Variants of a minibinder against a YCII-related domain-containing protein

The target, a YCII-related domain-containing protein from the Terrabacteria group, has the sequence: MGQYLLSTHASSGGRPEGAPSSPEEMQEFMGRVMALEAEMEETRTFVFGGALAGPDAATVVKDNSGEAILTDGPYIEAKEHIAGFYIINAADLDEALGWGRKVAAATNHSIEVRPFHATGKVADHMPAASD

The starting design, a 94-residue minibinder, has the sequence: DKRSYAFFRLVLAYLKEDLGELREKVERGEVNLAEAHRSVKGYIRILEKNKKLHPKDAKAVRADIDEALSILRRLLRLVRRLRREAGEGGDDDD

A model of the two together, with the target as the first chain:
Amino acid sequence: MGQYLLSTHASSGGRPEGAPSSPEEMQEFMGRVMALEAEMEETRTFVFGGALAGPDAATVVKDNSGEAILTDGPYIEAKEHIAGFYIINAADLDEALGWGRKVAAATNHSIEVRPFHATGKVADHMPAASD
Amino acid sequence: DKRSYAFFRLVLAYLKEDLGELREKVERGEVNLAEAHRSVKGYIRILEKNKKLHPKDAKAVRADIDEALSILRRLLRLVRRLRREAGEGGDDDD
Repeated sequence: MGQYLLSTHASSGGRPEGAPSSPEEMQEFMGRVMALEAEMEETRTFVFGGALAGPDAATVVKDNSGEAILTDGPYIEAKEHIAGFYIINAADLDEALGWGRKVAAATNHSIEVRPFHATGKVADHMPAASD
Repeated sequence: DKRSYAFFRLVLAYLKEDLGELREKVERGEVNLAEAHRSVKGYIRILEKNKKLHPKDAKAVRADIDEALSILRRLLRLVRRLRREAGEGGDDDD
């Protein structure tokens, strides 16, 4: 059992090609996403999800001897940036990819599936007490 | 709250971008005004219904909906005004 990030990306212009373009398409989109999230909850797949502001709202922070250096914009200048995501539970990558396909179908977006490190919690990595 | 709201909020952000583009096209006369009117009214109807489906404590998504509705209502007024003017302008075609 592991956790996986399922993410979608959007261009700096904001709108991916698969986004709904009419009220009817938007209503159908909302219905599919609501049904998908219900399925994730019923199967205990859902952990968390979010929508991010665009890269114009990003700020890069560096430490310079205890003083913050702030740079507007995203860390990497790219044509596309992360826009939305789910974090899910899945038994393995094959199951996570199956969920990735379902999210891609529901949202009409390409979905990146990326596993979390198995060692994502400090307690999970601490060795057992010595003998 | 167990609801993600992630892709719902993402769709609202896309809609706001699309409405900005539509407003520019409307102002430049590059769009069918009857179709624009129908679209804008359709979005208002759907968003008003959807706002009622979200829990009262879902303040962020409800605020996102309200922002989109504000943009839509201003755009609806613009489209309605231009349709009236186009009808008045039609009297001068010949």

The site on the target comprises a helix bearing Met26, Phe29, Met30 and Glu37, strands bearing Thr8, Gly50, Ala83 and Tyr86, and a loop that includes Arg15 and Pro20. The binder lays its first helix across all three, while its N-terminal loop reaches target Glu37 and its second helix rests against the target helix. All structures and effects on binding described here are computed, not measured, and may be mistaken. Each design is made from, and compared with, the best so far, called the incumbent.

Design 1 changes binder Asp1 to Ser and Val11 to Arg. Asp1 has no stable contact with the target, whereas Val11, in the first helix, lies against target Pro20, Met26 and Phe29. Given both mutations, the binder is predicted to bind better, and this design becomes the incumbent. Ser1 only grazes target Glu41, though nearby binder Arg3 and Ser4 gain contacts with target Glu37. Arg11 keeps the valine's partners and hydrogen bonds to the Pro20 backbone, despite approaching the like-charged target Arg15. That bond may help, but neither mutation can be credited separately.

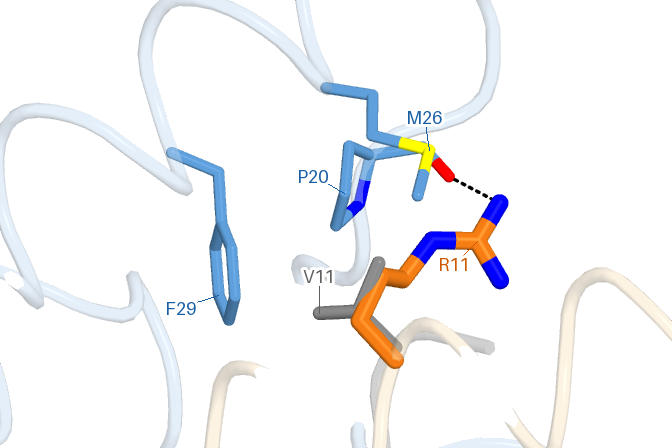
Binder Val11 to Arg, with the old side chain in gray, the new one in orange and target Pro20, Met26 and Phe29 in blue. Here and below, any dashes link polar atoms that lie close in one sampled model; some don't hold up in repeat predictions, and the text doesn't count them.

Design 2 changes Ile46 to Val in the binder's second helix, where the isoleucine touches target Pro23, Met26 and Gln27. Swapping in valine is expected to leave an equally good binder, so the incumbent stays. Valine reaches the same residues, which suggests that the extra carbon of isoleucine adds little.

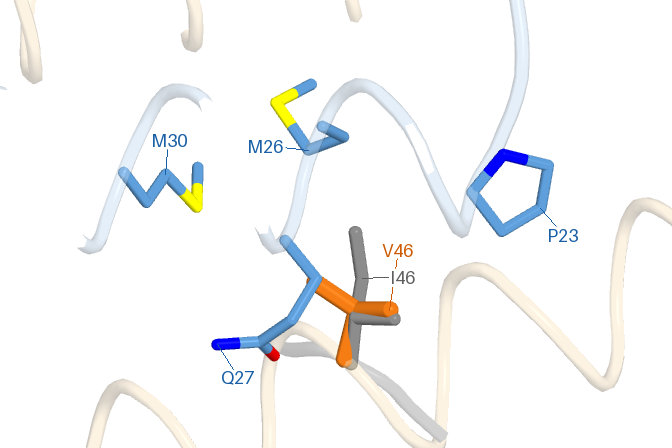
Binder Ile46 to Val, with target Pro23, Met26, Gln27 and Met30.

Design 3 changes binder Tyr43 to Trp, at a second-helix position resting on target Ser22, Pro23 and Met26. The mutant is predicted to bind far less avidly than the incumbent and is dropped. Tryptophan keeps those neighbours, but binder Arg11 trades its hydrogen bond to the target's Pro20 backbone for one to the Thr107 backbone. The larger ring may therefore disturb the fit beyond its own position.

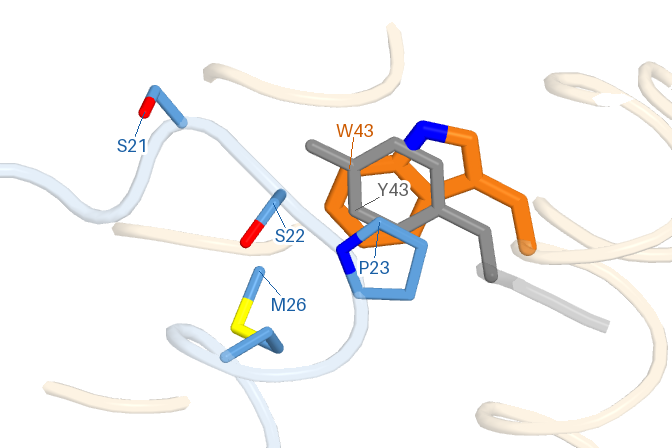
Binder Tyr43 to Trp, with target Ser21, Ser22, Pro23 and Met26.

Design 4 changes Tyr5 to Pro in the binder's N-terminal loop, where the tyrosine's backbone hydrogen bonds to target Glu37. The computed outcome is a large loss of binding, and Tyr5 is kept. The mutant cannot be placed reliably on the target, so its contacts are unknown. Proline has no amide hydrogen to offer a carboxylate and also constrains the backbone; either property could be responsible.

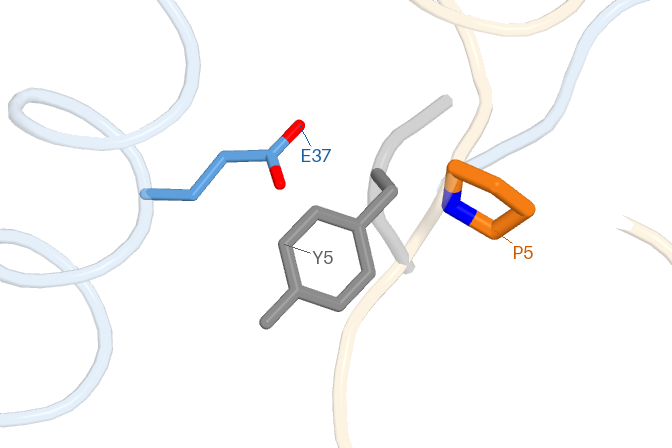
Binder Tyr5 to Pro, with target Glu37.

Design 5 changes binder Phe8 to Ile in the first helix, where the ring contacts target Met30. If the binder is given this mutation, it is expected to bind better, and Ile8 is carried forward. Isoleucine touches target Val33 as well as Met30, binder Tyr5 gains target Met34, and binder Leu12 shifts from target Met30 to Met26. A compact, branched side chain probably fits this aliphatic helix face better than a flat ring does.

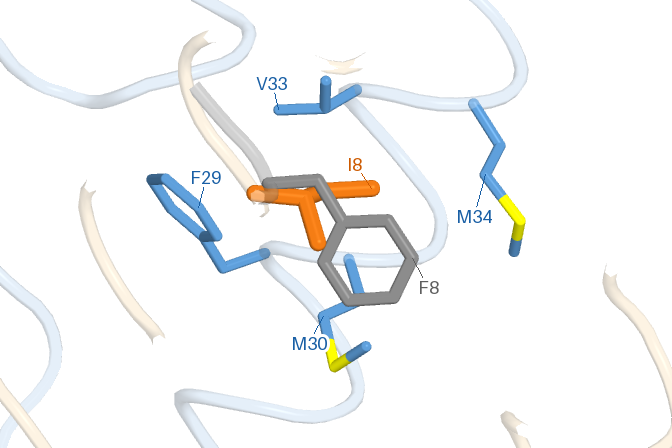
Binder Phe8 to Ile, with target Phe29, Met30, Val33 and Met34.

Design 6 changes binder Arg11 to His. The arginine contacts target Pro20, Met26 and Phe29, bonds to the Pro20 backbone and sits near target Arg15. Swapping in histidine is predicted to give a stronger binder, which becomes the incumbent. His11 loses the backbone bond but retains the packing, adds target Ala19 and hydrogen bonds to target His109. Binder Phe7 and Leu53 also gain target Phe29 and Met34, respectively. A largely neutral ring plausibly supplies both packing and a polar partner without repelling Arg15.

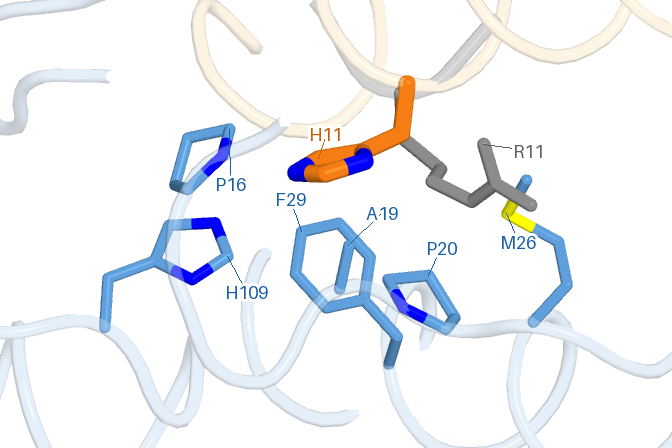
Binder Arg11 to His, with target Ala19, Pro20, Met26, Phe29 and His109.

Design 7 changes binder Ser4 to Thr. This loop serine bonds to target Glu37 through both backbone and side chain, and touches target Phe46 and Gly49. The mutant is expected to bind about as well as the incumbent and is not adopted. Thr4 keeps the backbone bond, redirects its hydroxyl to the Gly49 backbone and touches target Phe48, apparently an even exchange.

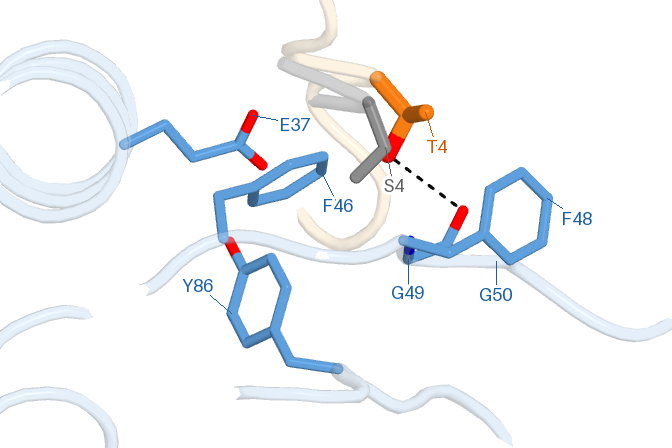
Binder Ser4 to Thr, with target Glu37, Phe46, Phe48 and Gly49.

Design 8 changes Phe7 to Tyr in the binder's first helix. Phe7 occupies a pocket formed by target Thr8, Phe29, Val33, Gly84, Phe85, Tyr86, Thr107 and His109. The modelled outcome is no real change in binding, and Phe7 stays. Tyrosine preserves most of the packing and hydrogen bonds to Thr8 and the Gly84 backbone. These bonds may just repay the cost of taking its hydroxyl out of water.

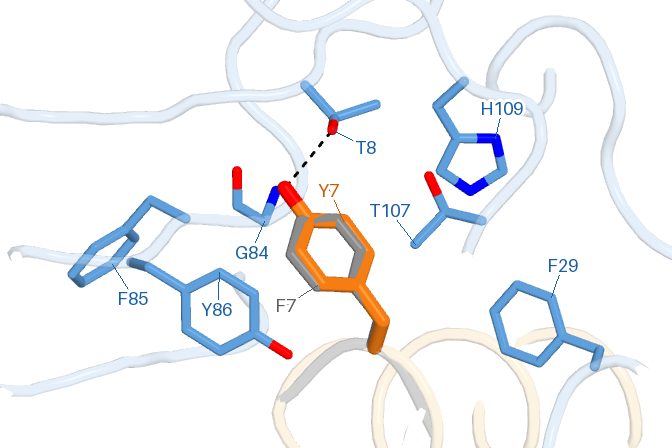
Binder Phe7 to Tyr, with target Thr8, Phe29, Gly84, Tyr86 and His109.

Design 9 changes binder Tyr14 to Thr. This first-helix tyrosine lies against target Arg15 and Pro16, with its backbone bonded to Arg15. Given threonine, the binder is predicted to bind worse, so the incumbent stands. Thr14 retains only Pro16, the salt bridge from binder Glu17 to target Arg15 disappears, and binder His11 loses target Met26. The large ring may help hold the target loop against the binder.

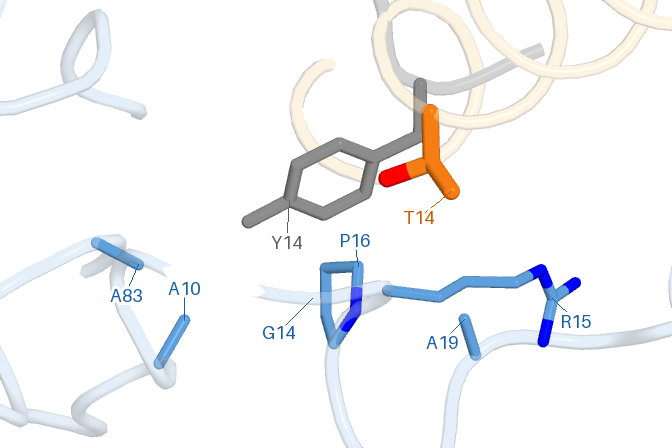
Binder Tyr14 to Thr, with target Gly14, Arg15, Pro16 and Ala19.

Design 10 changes binder Phe7 to Asn and Leu53 to Met. Phe7 fills the pocket between the target's helices and strands, and Leu53, in the second helix, touches target Met34. Swapping in the pair is expected to leave a weaker binder, and neither is kept. Met53 still touches Met34. Asn7 hydrogen bonds to target Tyr86 but loses target Thr8, Gly84, Phe85 and His109. An underfilled pocket is a plausible cause, although this design does not separate the mutations.

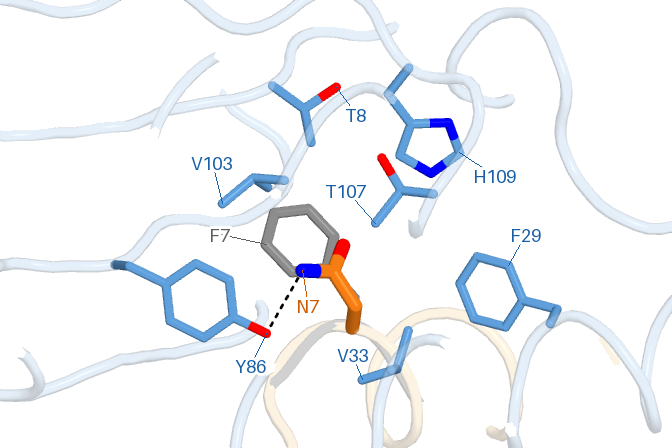
Binder Phe7 to Asn, with target Thr8, Phe29, Val33, Tyr86 and Thr107.

Design 11 changes binder Leu10 to Lys, where the first helix meets Ala51 and Ala83 on the target's strands. The mutant is predicted to bind far less avidly than the incumbent and is dropped. Lys10 keeps Ala51 and bonds to the backbone of target Leu52, but loses Ala83, while binder Ala6 loses its backbone bond to target Glu37. The new bond probably cannot compensate for placing a charge against this nonpolar patch.

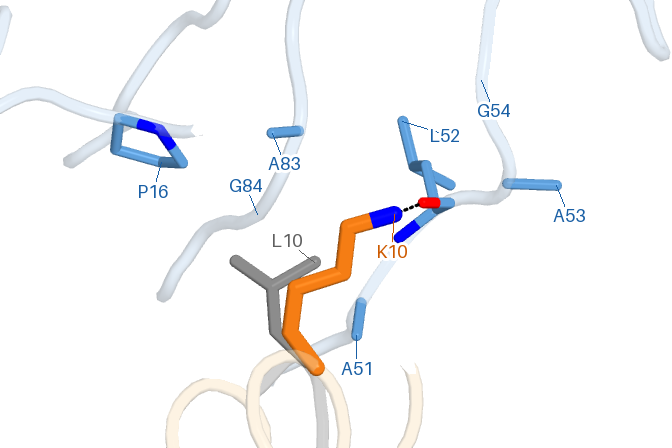
Binder Leu10 to Lys, with target Ala51, Leu52, Ala83 and Gly84.

Design 12 changes binder Leu15 to Phe, at a first-helix position touching target Met26. The computed outcome is a loss of binding, and Leu15 stays. Phe15 still meets Met26, but binder His11 no longer does, and binder Phe7 loses target Phe29. The bulkier ring seems to loosen neighbouring packing without finding a new partner.

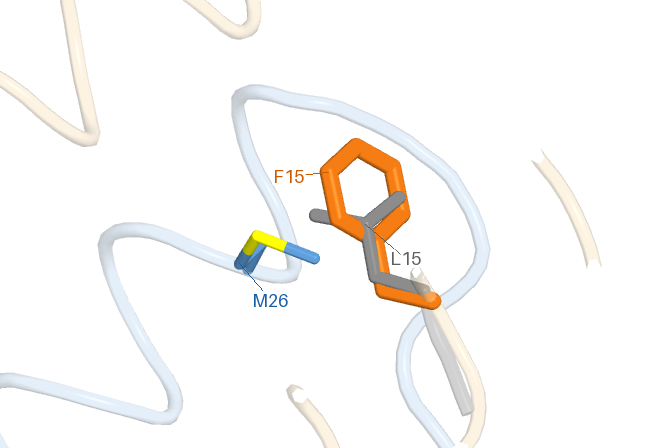
Binder Leu15 to Phe, with target Met26.

Design 13 changes Lys2 to Asn in the binder's N-terminal loop, where the lysine leans on target Phe46. If the binder is given asparagine, it is expected to bind no differently, and the incumbent remains. Asn2 makes the same contact, suggesting that neither length nor positive charge matters much here.

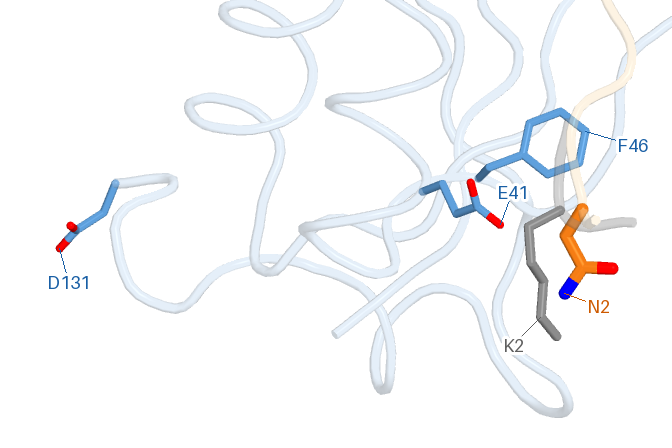
Binder Lys2 to Asn, with target Glu41, Phe46 and Asp131.

Design 14 changes binder His54 to Ile in the loop after the second helix, where the histidine contacts target Met34. The swap is predicted to leave an equally good binder and is not carried forward. Ile54 only brushes Met34; binder Asn50 gains that contact as Tyr5 loses it, and binder Ile46 loses target Pro23. This edge of the interface appears to tolerate some repacking.

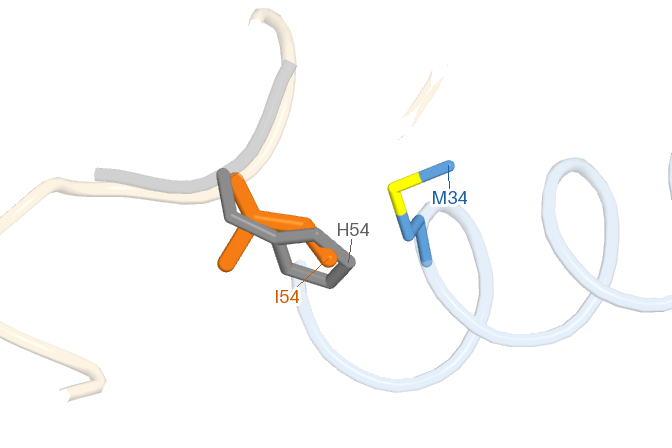
Binder His54 to Ile, with target Met34.

Design 15 changes binder Phe7 to Ile, replacing the ring that spans the pocket from target Phe29 to Thr8 and Thr107. The mutant is expected to bind less avidly than the incumbent, so Phe7 is retained. Ile7 touches target Phe29, Val33, Gly84 and Tyr86 but misses Thr8, Phe85, Thr107 and His109. Taken with the tyrosine variant, this suggests that the pocket needs the reach of an aromatic ring and that hydrophobicity alone is insufficient.

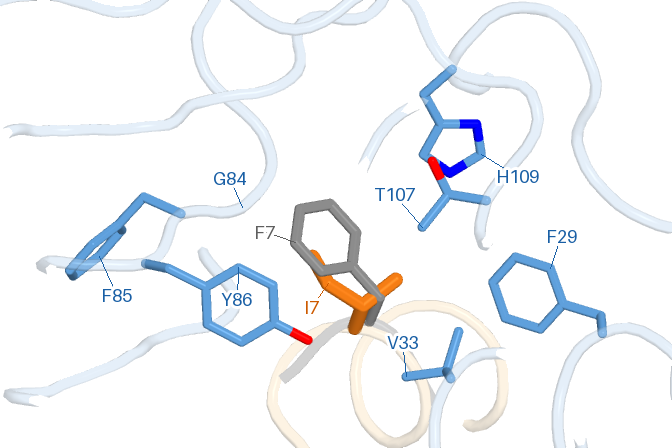
Binder Phe7 to Ile, with target Phe29, Val33, Gly84, Tyr86 and Thr107.

Design 16 changes binder Ala6 to Asn at the start of the first helix. Ala6 sits on target Gly49 and Gly50, and its backbone bonds to target Glu37. The modelled outcome is no real change in binding, and Ala6 stays. Asn6 adds contact with target Tyr86 and bonds to the backbones of target Gly50 and Phe85. However, the Glu37 bond is lost and binder Phe7 leaves target Phe29, so gains and losses may cancel.

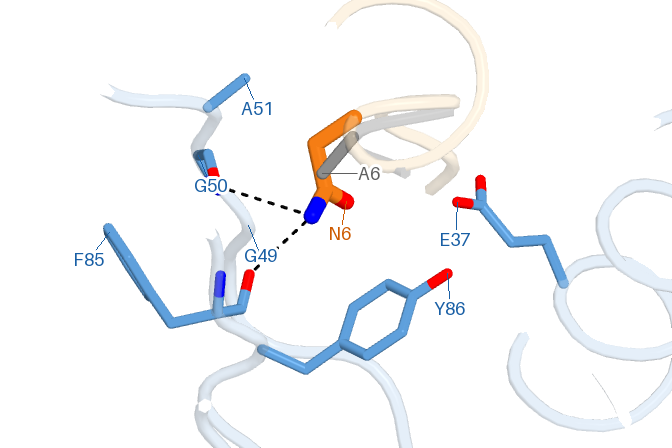
Binder Ala6 to Asn, with target Glu37, Gly49, Gly50, Phe85 and Tyr86.

Design 17 changes binder Arg3 to Asn and Ser39 to Leu. Arg3, in the N-terminal loop, lies along target Glu37 and Ala38 and forms a salt bridge with target Glu41, while Ser39 scarcely reaches target Pro23. Given both mutations, the binder is predicted to bind about as before, and the incumbent stands. Asn3 hydrogen bonds to Glu41 and the Glu37 backbone, binder Ser1 also bonds to Glu41, and Leu39 settles against Pro23. These contacts may together substitute for the salt bridge, but the individual effects are unresolved.

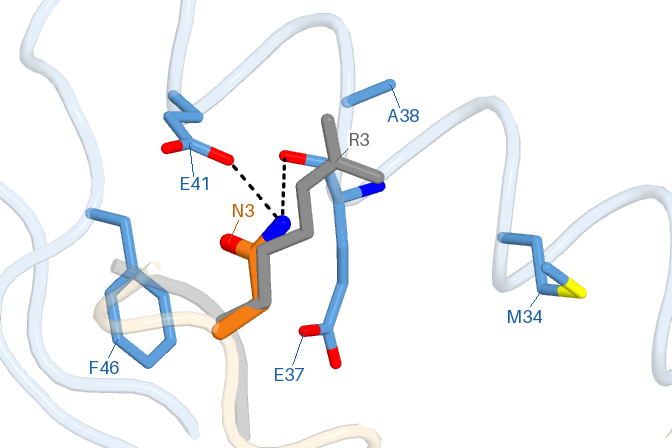
Binder Arg3 to Asn, with target Glu37, Ala38 and Glu41.

The best design overall is design 6, which is predicted to bind far better than the start, with a confidently modelled interface. It carries Asp1 to Ser, Phe8 to Ile and Val11 to His, giving the sequence: SKRSYAFIRLHLAYLKEDLGELREKVERGEVNLAEAHRSVKGYIRILEKNKKLHPKDAKAVRADIDEALSILRRLLRLVRRLRREAGEGGDDDD

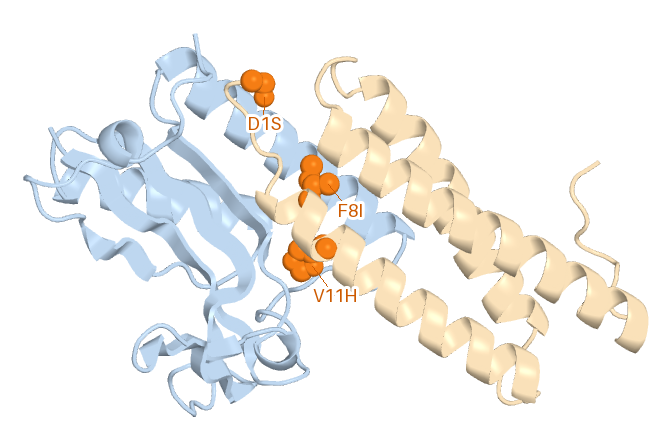
The whole final complex, with the target in pale blue, the binder in pale orange and the side chains that differ from the start as orange spheres.

For this target, the predictions favor an interface carried by the binder's first helix. They prefer Phe or Tyr at position 7 to fill the pocket beside target Tyr86, branched Ile at 8 against target Met30 and Val33, and nonpolar Leu at 10 over target Ala51 and Ala83. They also favor His at 11 to pair with target His109, Tyr at 14 along target Arg15 and Pro16, and Leu at 15 against target Met26. Support comes from binder Tyr43 in the second helix and from an N-terminal backbone able to hydrogen bond to target Glu37.

Binder positions 2, 4, 6, 46 and 54, and 3 and 39 as a pair, accept the substitutions tried without predicted benefit, even where new hydrogen bonds form. The predictions disfavor proline at 5, a smaller nonaromatic residue at 7 or 14, a positive charge at 10, and bulkier rings at 15 or 43.